Dihydrofolate reductase is the enzyme that reduces dihydrofolate to tetrahydrofolate. The site considered here was a largely hydrophobic surface formed by its helix and strand residues, bordered by loops bearing aromatic, polar and acidic side chains.

Target sequence: MIKLIFASGEHGEFGTPTGMPWPRHKQDMQEFKRLTKNNLVVMGNETFKTLGSKPLPERTNLVLTNSVPYLGIDFDKDDVMYAKASKESFGAFLKYLDSSIDEDVFVIGGAGVLVDALPYAGVVFHTVFHKVTEEATVYLPFENFFDKLYDSRVFAKVQSRPSDDGKATFEIYVPQVKGHF

Starting sequence of the 92-residue minibinder: SKEKIAEEINQIFIGYLVNQFFAIKKWAKTDKDKLRELLKEMQKIDNDYQSLSDEEKEEVKKEFAQFHFDAEYFIEVIKELIKFAKRKLAEN

Folding the sequences together gives this model.
Amino acid sequence: MIKLIFASGEHGEFGTPTGMPWPRHKQDMQEFKRLTKNNLVVMGNETFKTLGSKPLPERTNLVLTNSVPYLGIDFDKDDVMYAKASKESFGAFLKYLDSSIDEDVFVIGGAGVLVDALPYAGVVFHTVFHKVTEEATVYLPFENFFDKLYDSRVFAKVQSRPSDDGKATFEIYVPQVKGHF
Amino acid sequence: SKEKIAEEINQIFIGYLVNQFFAIKKWAKTDKDKLRELLKEMQKIDNDYQSLSDEEKEEVKKEFAQFHFDAEYFIEVIKELIKFAKRKLAEN
Repeated sequence: MIKLIFASGEHGEFGTPTGMPWPRHKQDMQEFKRLTKNNLVVMGNETFKTLGSKPLPERTNLVLTNSVPYLGIDFDKDDVMYAKASKESFGAFLKYLDSSIDEDVFVIGGAGVLVDALPYAGVVFHTVFHKVTEEATVYLPFENFFDKLYDSRVFAKVQSRPSDDGKATFEIYVPQVKGHF
Repeated sequence: SKEKIAEEINQIFIGYLVNQFFAIKKWAKTDKDKLRELLKEMQKIDNDYQSLSDEEKEEVKKEFAQFHFDAEYFIEVIKELIKFAKRKLAEN
């Protein structure tokens, strides 16, 4: 199944040049690992750079980049593959991956990759941080992302629970059955 | 359009190669008989391509080029996947 998993602030705050606009949150990191472990994680190259260009352990990492002609493999790091993907064909790429493997395909970032993946998501895991501690330089947009995710005609919110410290809310969304409009 | 369809087919080829990488990692841990079967399939692709005449290779290159894909690069990635599969089979 194609899944999105990401965190943001309440106004779509997503990233800074050094990482996230909130402190590292242990429970969120544990939930992210639990949900993605032993699956494929798909990310843009800028997101991979914010991870220090190191693969997420115990997952297969697919990094989207234009720096390879088609595909790049790092055989010294069994957990990383690089692929070229265009915005216009990204849907076909995700559908093919989903149909070809038993594991889930988690799209984790960046913001542009999440926007492009949203129409194909079978589940969206969204952690909302209620306060940011740094000014964000990267935002997830409301147009074509949160306006769709928060529209109850497009997605159903099937879970909403606070983190143990109350600083975040863990939300799960699933696509609605095609509308009657 | 013809260009949009060609790009979509190009992404399917990339997805195929990514799937082989994932399958090698998985079956190295869970089903080495499936991994040996995949290795034979990839070796056949490489061997069949290497056995082509220069004229036949040019025909294959033209077919791949209509999908914005370099046939020589596709075979290069297959060779790297063969090396990867062999390394995984040799691990205990």

Helix 1 of the binder lay across target Leu62, Met81, Phe93, Tyr96 and Leu97, reaching from Ser86 at one end to Glu103 at the other. Binder helix 4 and the preceding loop followed the target loop containing Tyr70, Leu71, Ile73 and Phe75. Each design introduced substitutions into the current lead, the best binder so far, and was compared with it. All structures and outcomes were computed, and none was measured.

## Design 1: position 8

Glutamate 8 in helix 1, which rested against target Ala92, was changed to aspartate. The mutant was predicted to bind the target more avidly than the starting design, and it became the current lead. Asp8 kept the Ala92 contact and hydrogen-bonded to target Ser89 through both backbone and side chain, while binder Gln11 gained a hydrogen bond to the backbone of target Ser86. The shorter side chain probably placed the same charge where the serine could better engage it.

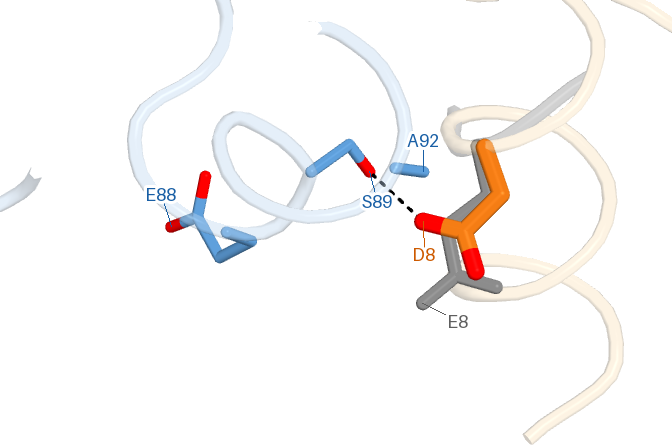
Glutamate 8 (gray) to aspartate (orange), with target Glu88, Ser89 and Ala92 in blue. Only one of the repeated predictions is pictured each time, with dashes for its possible hydrogen bonds; the description keeps to bonds found in a majority of the models.

## Design 2: positions 12 and 17

This design combined isoleucine 12 to threonine with leucine 17 to phenylalanine, at helix 1 positions that touched target Tyr96 and Leu71, respectively. When binding was modelled, the pair hurt it and was not kept. Both new residues reached the same partners, but hydrogen bonds from binder Gln11 to target Ser86 and from binder Asn19 to target Ser100 were lost. Threonine may have offered the tyrosine ring too little nonpolar surface, although either substitution could have been responsible.

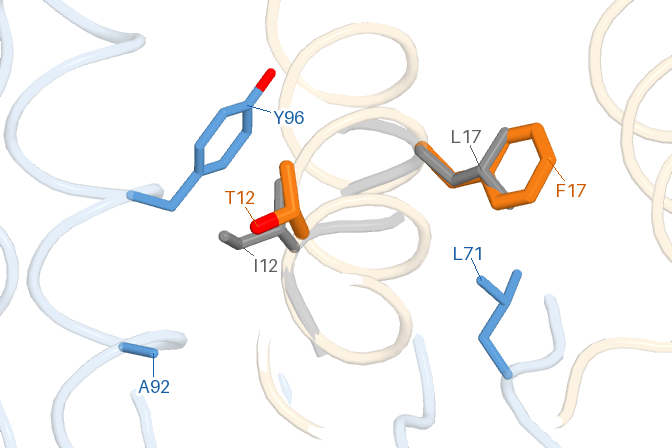
Isoleucine 12 to threonine and leucine 17 to phenylalanine, with target Leu71, Ala92 and Tyr96.

## Design 3: position 12

Isoleucine 12, the neighbour of target Tyr96, was next changed on its own to phenylalanine. Owing to this substitution, the predicted interaction was undermined, and isoleucine stayed. Phe12 still met Tyr96, but binder Phe21 lost target Thr60, even as binder Lys26 gained a salt bridge to target Asp102. A bulky ring may have fitted here less well than a compact aliphatic group.

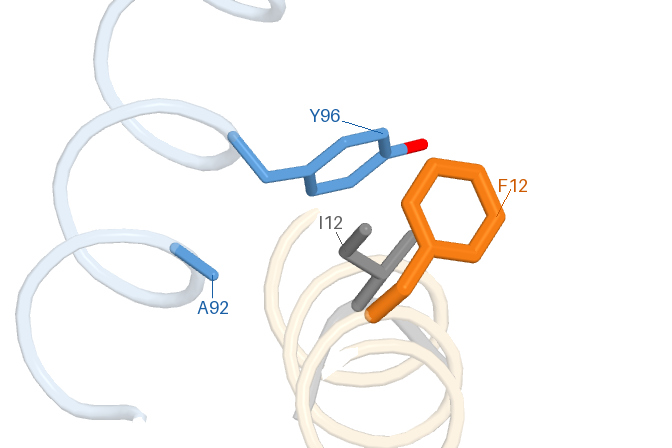
Isoleucine 12 to phenylalanine, beside target Ala92 and Tyr96.

## Design 4: positions 4 and 11

In helix 1, lysine 4 was changed to asparagine and glutamine 11 to methionine. The lysine had hydrogen-bonded to the target backbone at Glu88, and the glutamine at Lys84 and Ser86. For this variant, the interface was predicted to bind about as well as before, so the current lead stood. Asn4 made no lasting contact, while Met11 gave up the hydrogen bonds but stayed against target Ala85, Ser89 and Phe93. Nonpolar packing, including a new contact between binder Val18 and target Phe93, may have offset the losses.

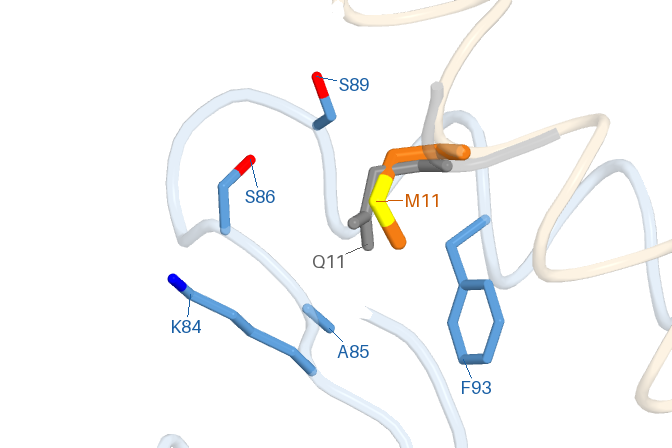
Glutamine 11 to methionine, among target Lys84, Ala85, Ser86, Ser89 and Phe93.

## Design 5: positions 26 and 87

Lysine 26 to tyrosine in helix 1 was paired with arginine 87 to phenylalanine in helix 4. The lysine had formed a salt bridge with target Glu103, and the arginine a hydrogen bond to the backbone of target Phe75. The mutant was expected to bind less avidly than the current lead and was set aside. Tyr26 hydrogen-bonded to Glu103, and Phe87 found no stable partner. Losing the charge pair may have contributed, but the two effects could not be separated.

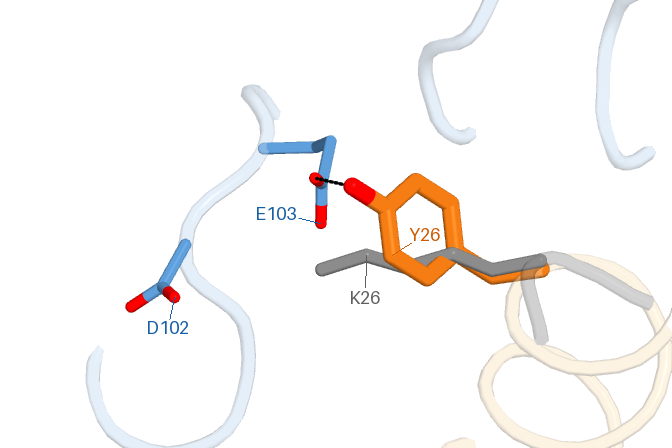
Lysine 26 to tyrosine, near target Asp102 and Glu103.

## Design 6: position 15

Glycine 15, which only grazed target Phe93, Tyr96 and Leu97 from the middle of helix 1, was changed to tyrosine. Binding was evaluated, and the substitution was predicted to hurt it, so glycine was retained. Tyr15 contacted Phe93 and hydrogen-bonded with target Ala92 and Tyr96, but the binder shifted and its Asp8 lost hold of target Ser89 and Ala92. The ring apparently needed more room than the original pose allowed.

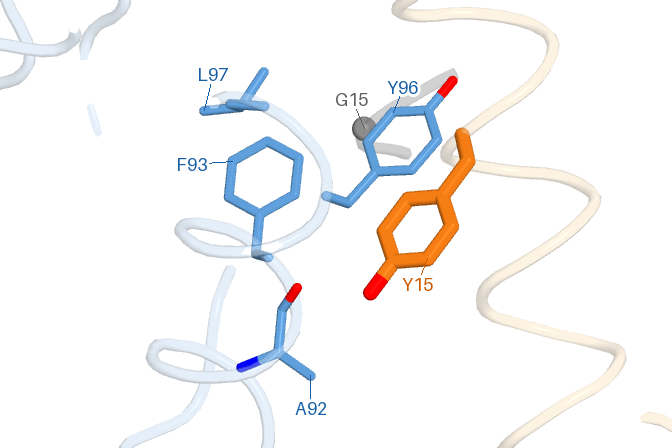
Glycine 15 to tyrosine, with target Ala92, Phe93, Tyr96 and Leu97.

## Design 7: positions 69 and 73

Phenylalanine 69 in the binder loop was changed to aspartate, and tyrosine 73 in helix 4 to phenylalanine. Both had touched target Tyr70, and Tyr73 also met target Pro69 and hydrogen-bonded to the backbone of Leu71. With these substitutions the modelled interaction was severely undermined, and the design was dropped. Asp69 made no steady contact, whereas Phe73 kept its ring contacts without the hydrogen bond. Binder Asp8 also disengaged. Putting a charge in place of a ring that covered Tyr70 was a plausible cause, though it was not tested alone.

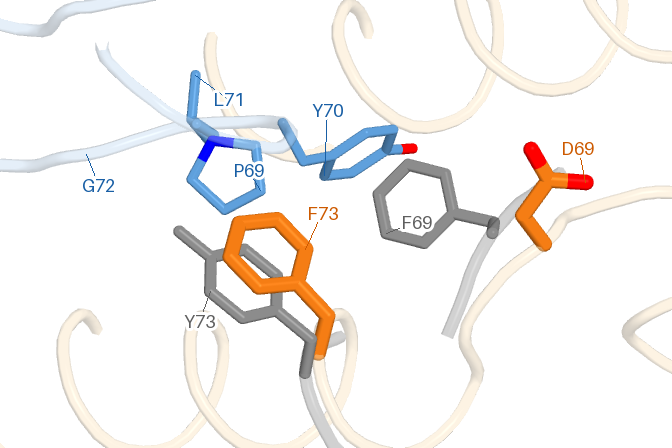
Phenylalanine 69 to aspartate and tyrosine 73 to phenylalanine, with target Pro69, Tyr70 and Leu71.

## Design 8: positions 80 and 87

Helix 4 received glutamate 80 to glutamine and arginine 87 to aspartate. The glutamate had leaned on target Phe75, whose backbone accepted a hydrogen bond from the arginine. For this variant, the interface was predicted to bind far better, and it became the current lead. Gln80 remained against Phe75, Asp87 had no persistent contact, and binder Glu7 newly touched target Ser89. A neutral amide may have suited the aromatic ring better than a carboxylate, but the contacts did not explain so large a gain or assign it to either substitution.

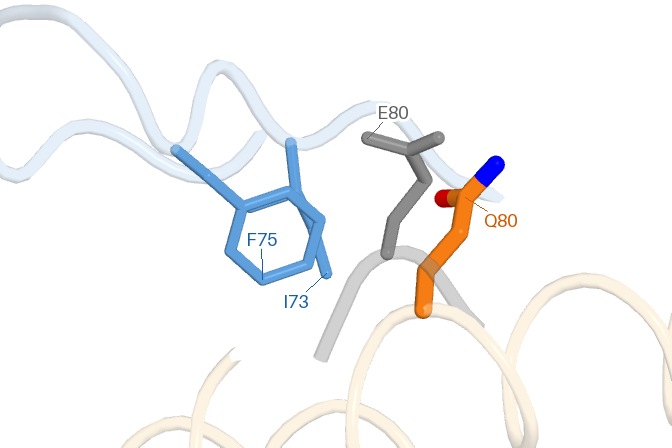
Glutamate 80 to glutamine, beside target Ile73 and Phe75.

## Design 9: positions 14 and 17

Isoleucine 14, which lay against target Tyr70 and Phe93, was changed to glutamate, and leucine 17, against target Leu71, to phenylalanine. The mutant was expected to bind far less avidly than the current lead and was discarded. Glu14 only skimmed the target, Phe17 kept Leu71, and binder Glu7 and Asp8 lost packing despite new hydrogen bonds elsewhere. A charge was probably ill suited to this aromatic setting, although Phe17, present in design 2 as well, may have shared the blame.

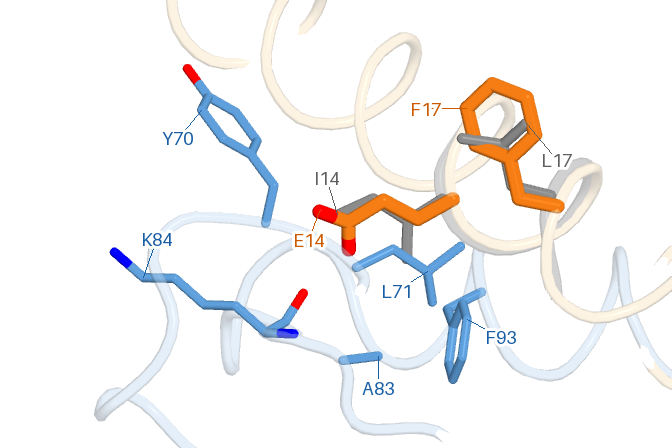
Isoleucine 14 to glutamate and leucine 17 to phenylalanine, with target Tyr70, Leu71 and Phe93.

## Design 10: positions 26 and 69

Lysine 26, the salt-bridge partner of target Glu103, was changed to arginine, and phenylalanine 69, next to target Tyr70, to tyrosine. Binding was computed for the pair, which hurt it greatly, and neither was kept. Arg26 preserved the salt bridge but no longer lay closely along Glu103, and Tyr69 still met Tyr70. Binder Asp8 and Gln11 lost some hydrogen bonding to target Ser89 and Ser86. These modest changes left the size of the loss unexplained.

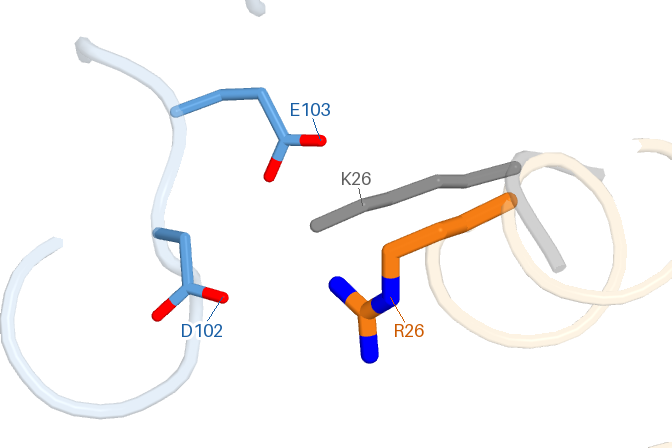
Lysine 26 to arginine, near target Asp102 and Glu103.

## Design 11: positions 19 and 73

Asparagine 19 to valine in helix 1 was combined with tyrosine 73 to phenylalanine. The asparagine had hydrogen-bonded to target Ser100 and the backbone of Leu97, and the tyrosine to the backbone of target Leu71. Through these substitutions the predicted interaction was strongly reinforced, and the design became the current lead. Val19 sat against target Ser100 and Ile101, and Phe73 against target Pro69, Tyr70 and Leu71.

Both substitutions traded hydrogen bonds for nonpolar contact, perhaps avoiding the cost of stripping water from polar groups, but neither could be credited alone. The presence of Phe73 here also suggested that Asp69 had been the main liability in design 7.

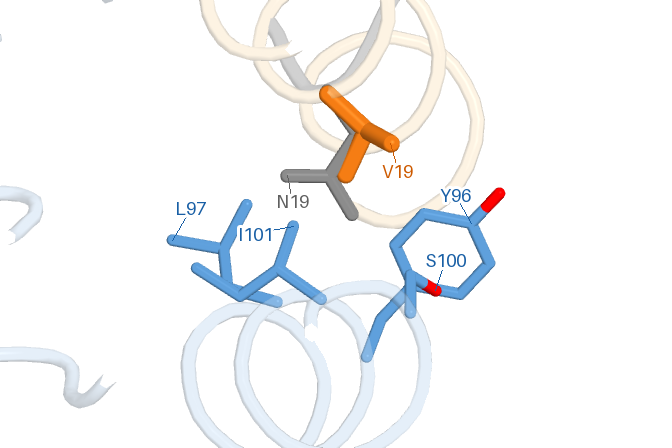
Asparagine 19 to valine, with target Tyr96, Leu97, Ser100 and Ile101.

## Design 12: positions 7 and 84

Glutamate 7 in helix 1, hydrogen-bonded to target Ser86, was changed to arginine, and phenylalanine 84 in helix 4, touching target Phe75 and Asp79, to isoleucine. For this variant, predicted binding was essentially no different, and the current lead remained. Arg7 merely brushed target Ser89. Ile84 kept the former partners and reached target Ile73, which binder Phe21 released. Either both positions were tolerant or their effects cancelled.

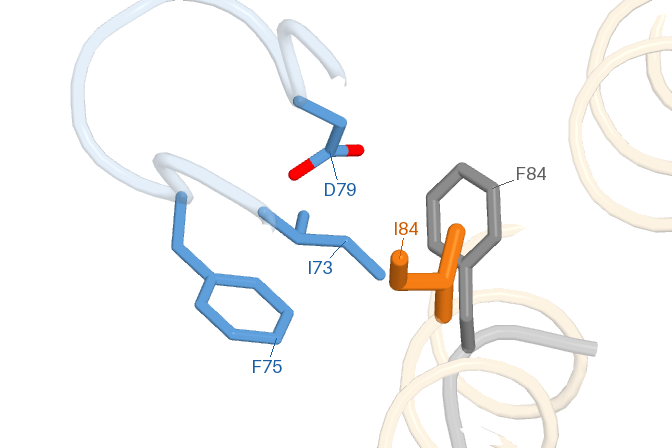
Phenylalanine 84 to isoleucine, with target Ile73, Phe75 and Asp79.

## Design 13: position 21

Phenylalanine 21 in helix 1, set among target Thr60, Ile73, Asp79 and Met81, was changed to tyrosine. The mutant was expected to bind much as the current lead did and was not adopted. Tyr21 kept most of that packing and hydrogen-bonded to the backbone of Asp79, which gained a salt bridge with binder Lys25 but lost binder Phe84. The new polar interactions may have only repaid the cost of desolvation and lost packing.

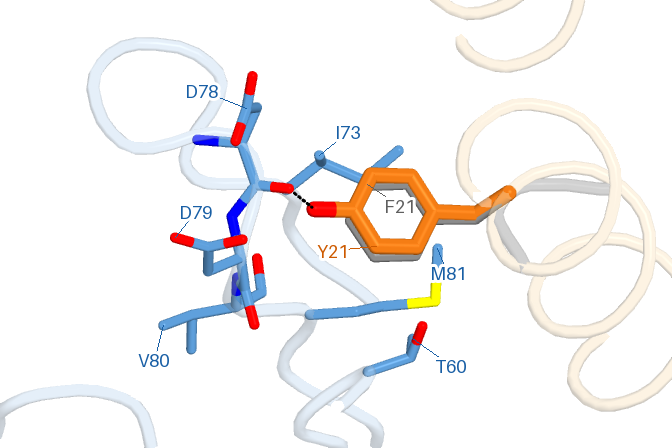
Phenylalanine 21 to tyrosine, among target Thr60, Ile73, Asp79 and Met81.

## Design 14: positions 7 and 15

Glutamate 7 and glycine 15 were both changed to aspartate. The former had engaged target Ser86 and Ser89, and the latter lay just within reach of target Phe93, Tyr96 and Leu97. When binding was modelled, the pair hurt it badly and was rejected. Asp7 lost steady contact, Asp15 pressed against Phe93 and Tyr96, and binder Asp8 came away from target Ser89 and Ala92. The resemblance to design 6 suggested crowding at position 15, worsened by a charge among aromatic rings, although Asp7 may have contributed.

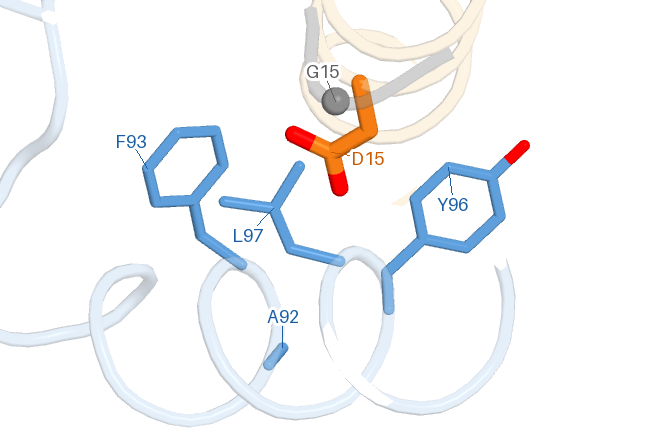
Glycine 15 to aspartate, with target Ala92, Phe93, Tyr96 and Leu97.

## Design 15: position 16

Tyrosine 16 in helix 1, which adjoined target Tyr96, was changed to phenylalanine. The substitution left the computed interaction essentially undisturbed and was not carried forward. Phe16 made the same contact, implying that the hydroxyl contributed little.

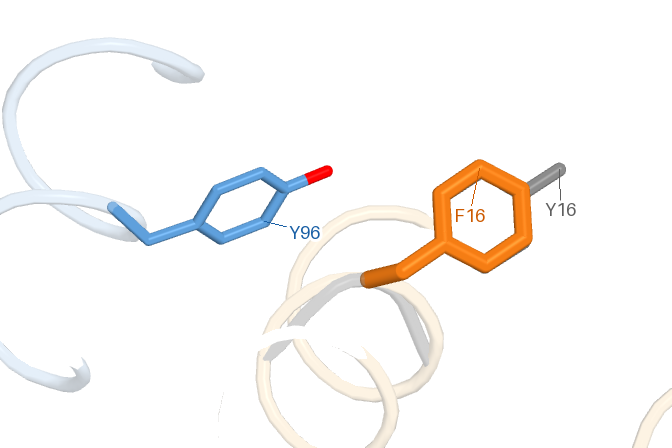
Tyrosine 16 to phenylalanine, beside target Tyr96.

## Design 16: position 22

Phenylalanine 22 in helix 1, surrounded by target Asn39, Leu40, Thr60, Ile101 and Glu103, was changed to histidine. For this variant, the interface was predicted to bind about equally well, and phenylalanine stayed. His22 lost Asn39 and Leu40 but hydrogen-bonded to Thr60 and Glu103. At this partly polar edge, hydrogen bonding apparently made up for the smaller ring.

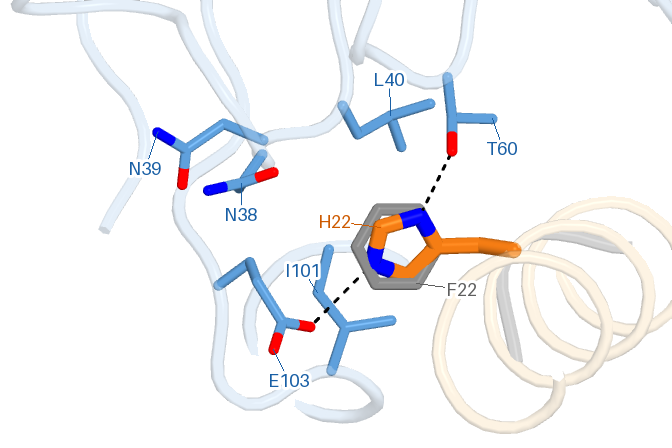
Phenylalanine 22 to histidine, among target Asn39, Leu40, Thr60, Ile101 and Glu103.

## Design 17: positions 8 and 73

Aspartate 8, hydrogen-bonded to target Ser89, was changed to tyrosine, and phenylalanine 73, spanning target Pro69, Tyr70 and Leu71, to tryptophan. The mutant was expected to bind less avidly than the current lead and was not retained. Tyr8 touched only target Ala92, and Trp73 only Tyr70. Both larger residues had thus shed interactions, and either loss could have accounted for the result.

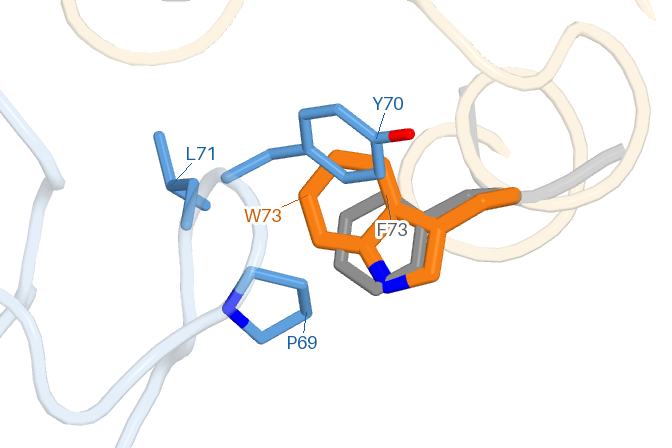
Phenylalanine 73 to tryptophan, with target Pro69, Tyr70 and Leu71.

## Design 18: position 80

Glutamine 80, in contact with target Phe75, was changed to valine. Binding was computed for this substitution, which neither helped nor hurt appreciably, so glutamine remained. Val80 still touched Phe75, though binder Leu81 lost target Ile73. The amide therefore seemed dispensable, with either uncharged side chain able to cover the ring.

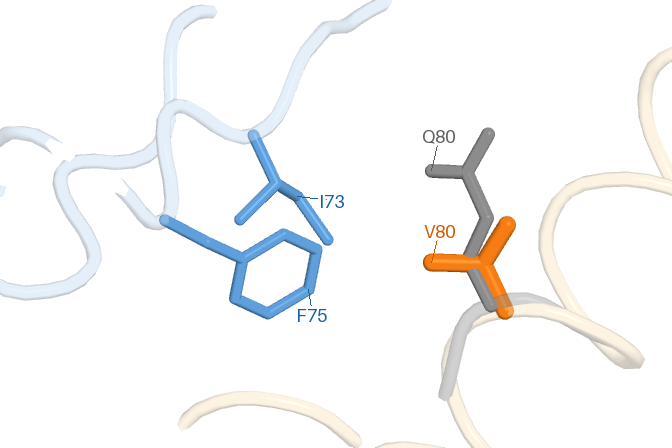
Glutamine 80 to valine, beside target Ile73 and Phe75.

## The final design and the preferences of the site

Design 11 was the best overall, with a confidently modelled interface and far better predicted binding than the start. It carried glutamate 8 to aspartate, asparagine 19 to valine, tyrosine 73 to phenylalanine, glutamate 80 to glutamine and arginine 87 to aspartate.

Final sequence: SKEKIAEDINQIFIGYLVVQFFAIKKWAKTDKDKLRELLKEMQKIDNDYQSLSDEEKEEVKKEFAQFHFDAEFFIEVIKQLIKFAKDKLAEN

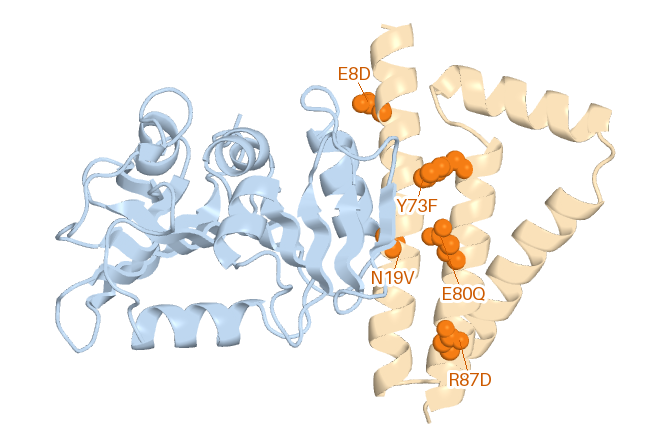
The final complex, with the target in pale blue, the binder in pale orange and the side chains that differ from the start as orange spheres.

The predictions favored a closely fitting, nonpolar face on binder helix 1, with aliphatic residues at 12, 14, 17 and 19 around the unvaried Val18, and glycine at 15 opposite target Phe93 and Tyr96. Rings at binder positions 16, 21 and 22 completed this face and tolerated changes in polarity. At the ends of the helix, the favored residues were a short acid at 8 for target Ser89 and lysine at 26 for target Glu103. Along the target loop, the predictions favored phenylalanine at binder positions 69 and 73, an uncharged residue at 80 together with aspartate at 87, and a hydrophobic residue at 84.

The predictions argued against bulk at binder positions 12 and 15 and, on the less certain evidence of paired substitutions, against acids at 14, 15 and 69 and larger aromatic residues at 8, 17 and 73. Extra hydrogen bonds did not reliably improve predicted binding, and the favored designs covered the hydrophobic surface while preserving the polar contacts with target Ser86 and Ser89.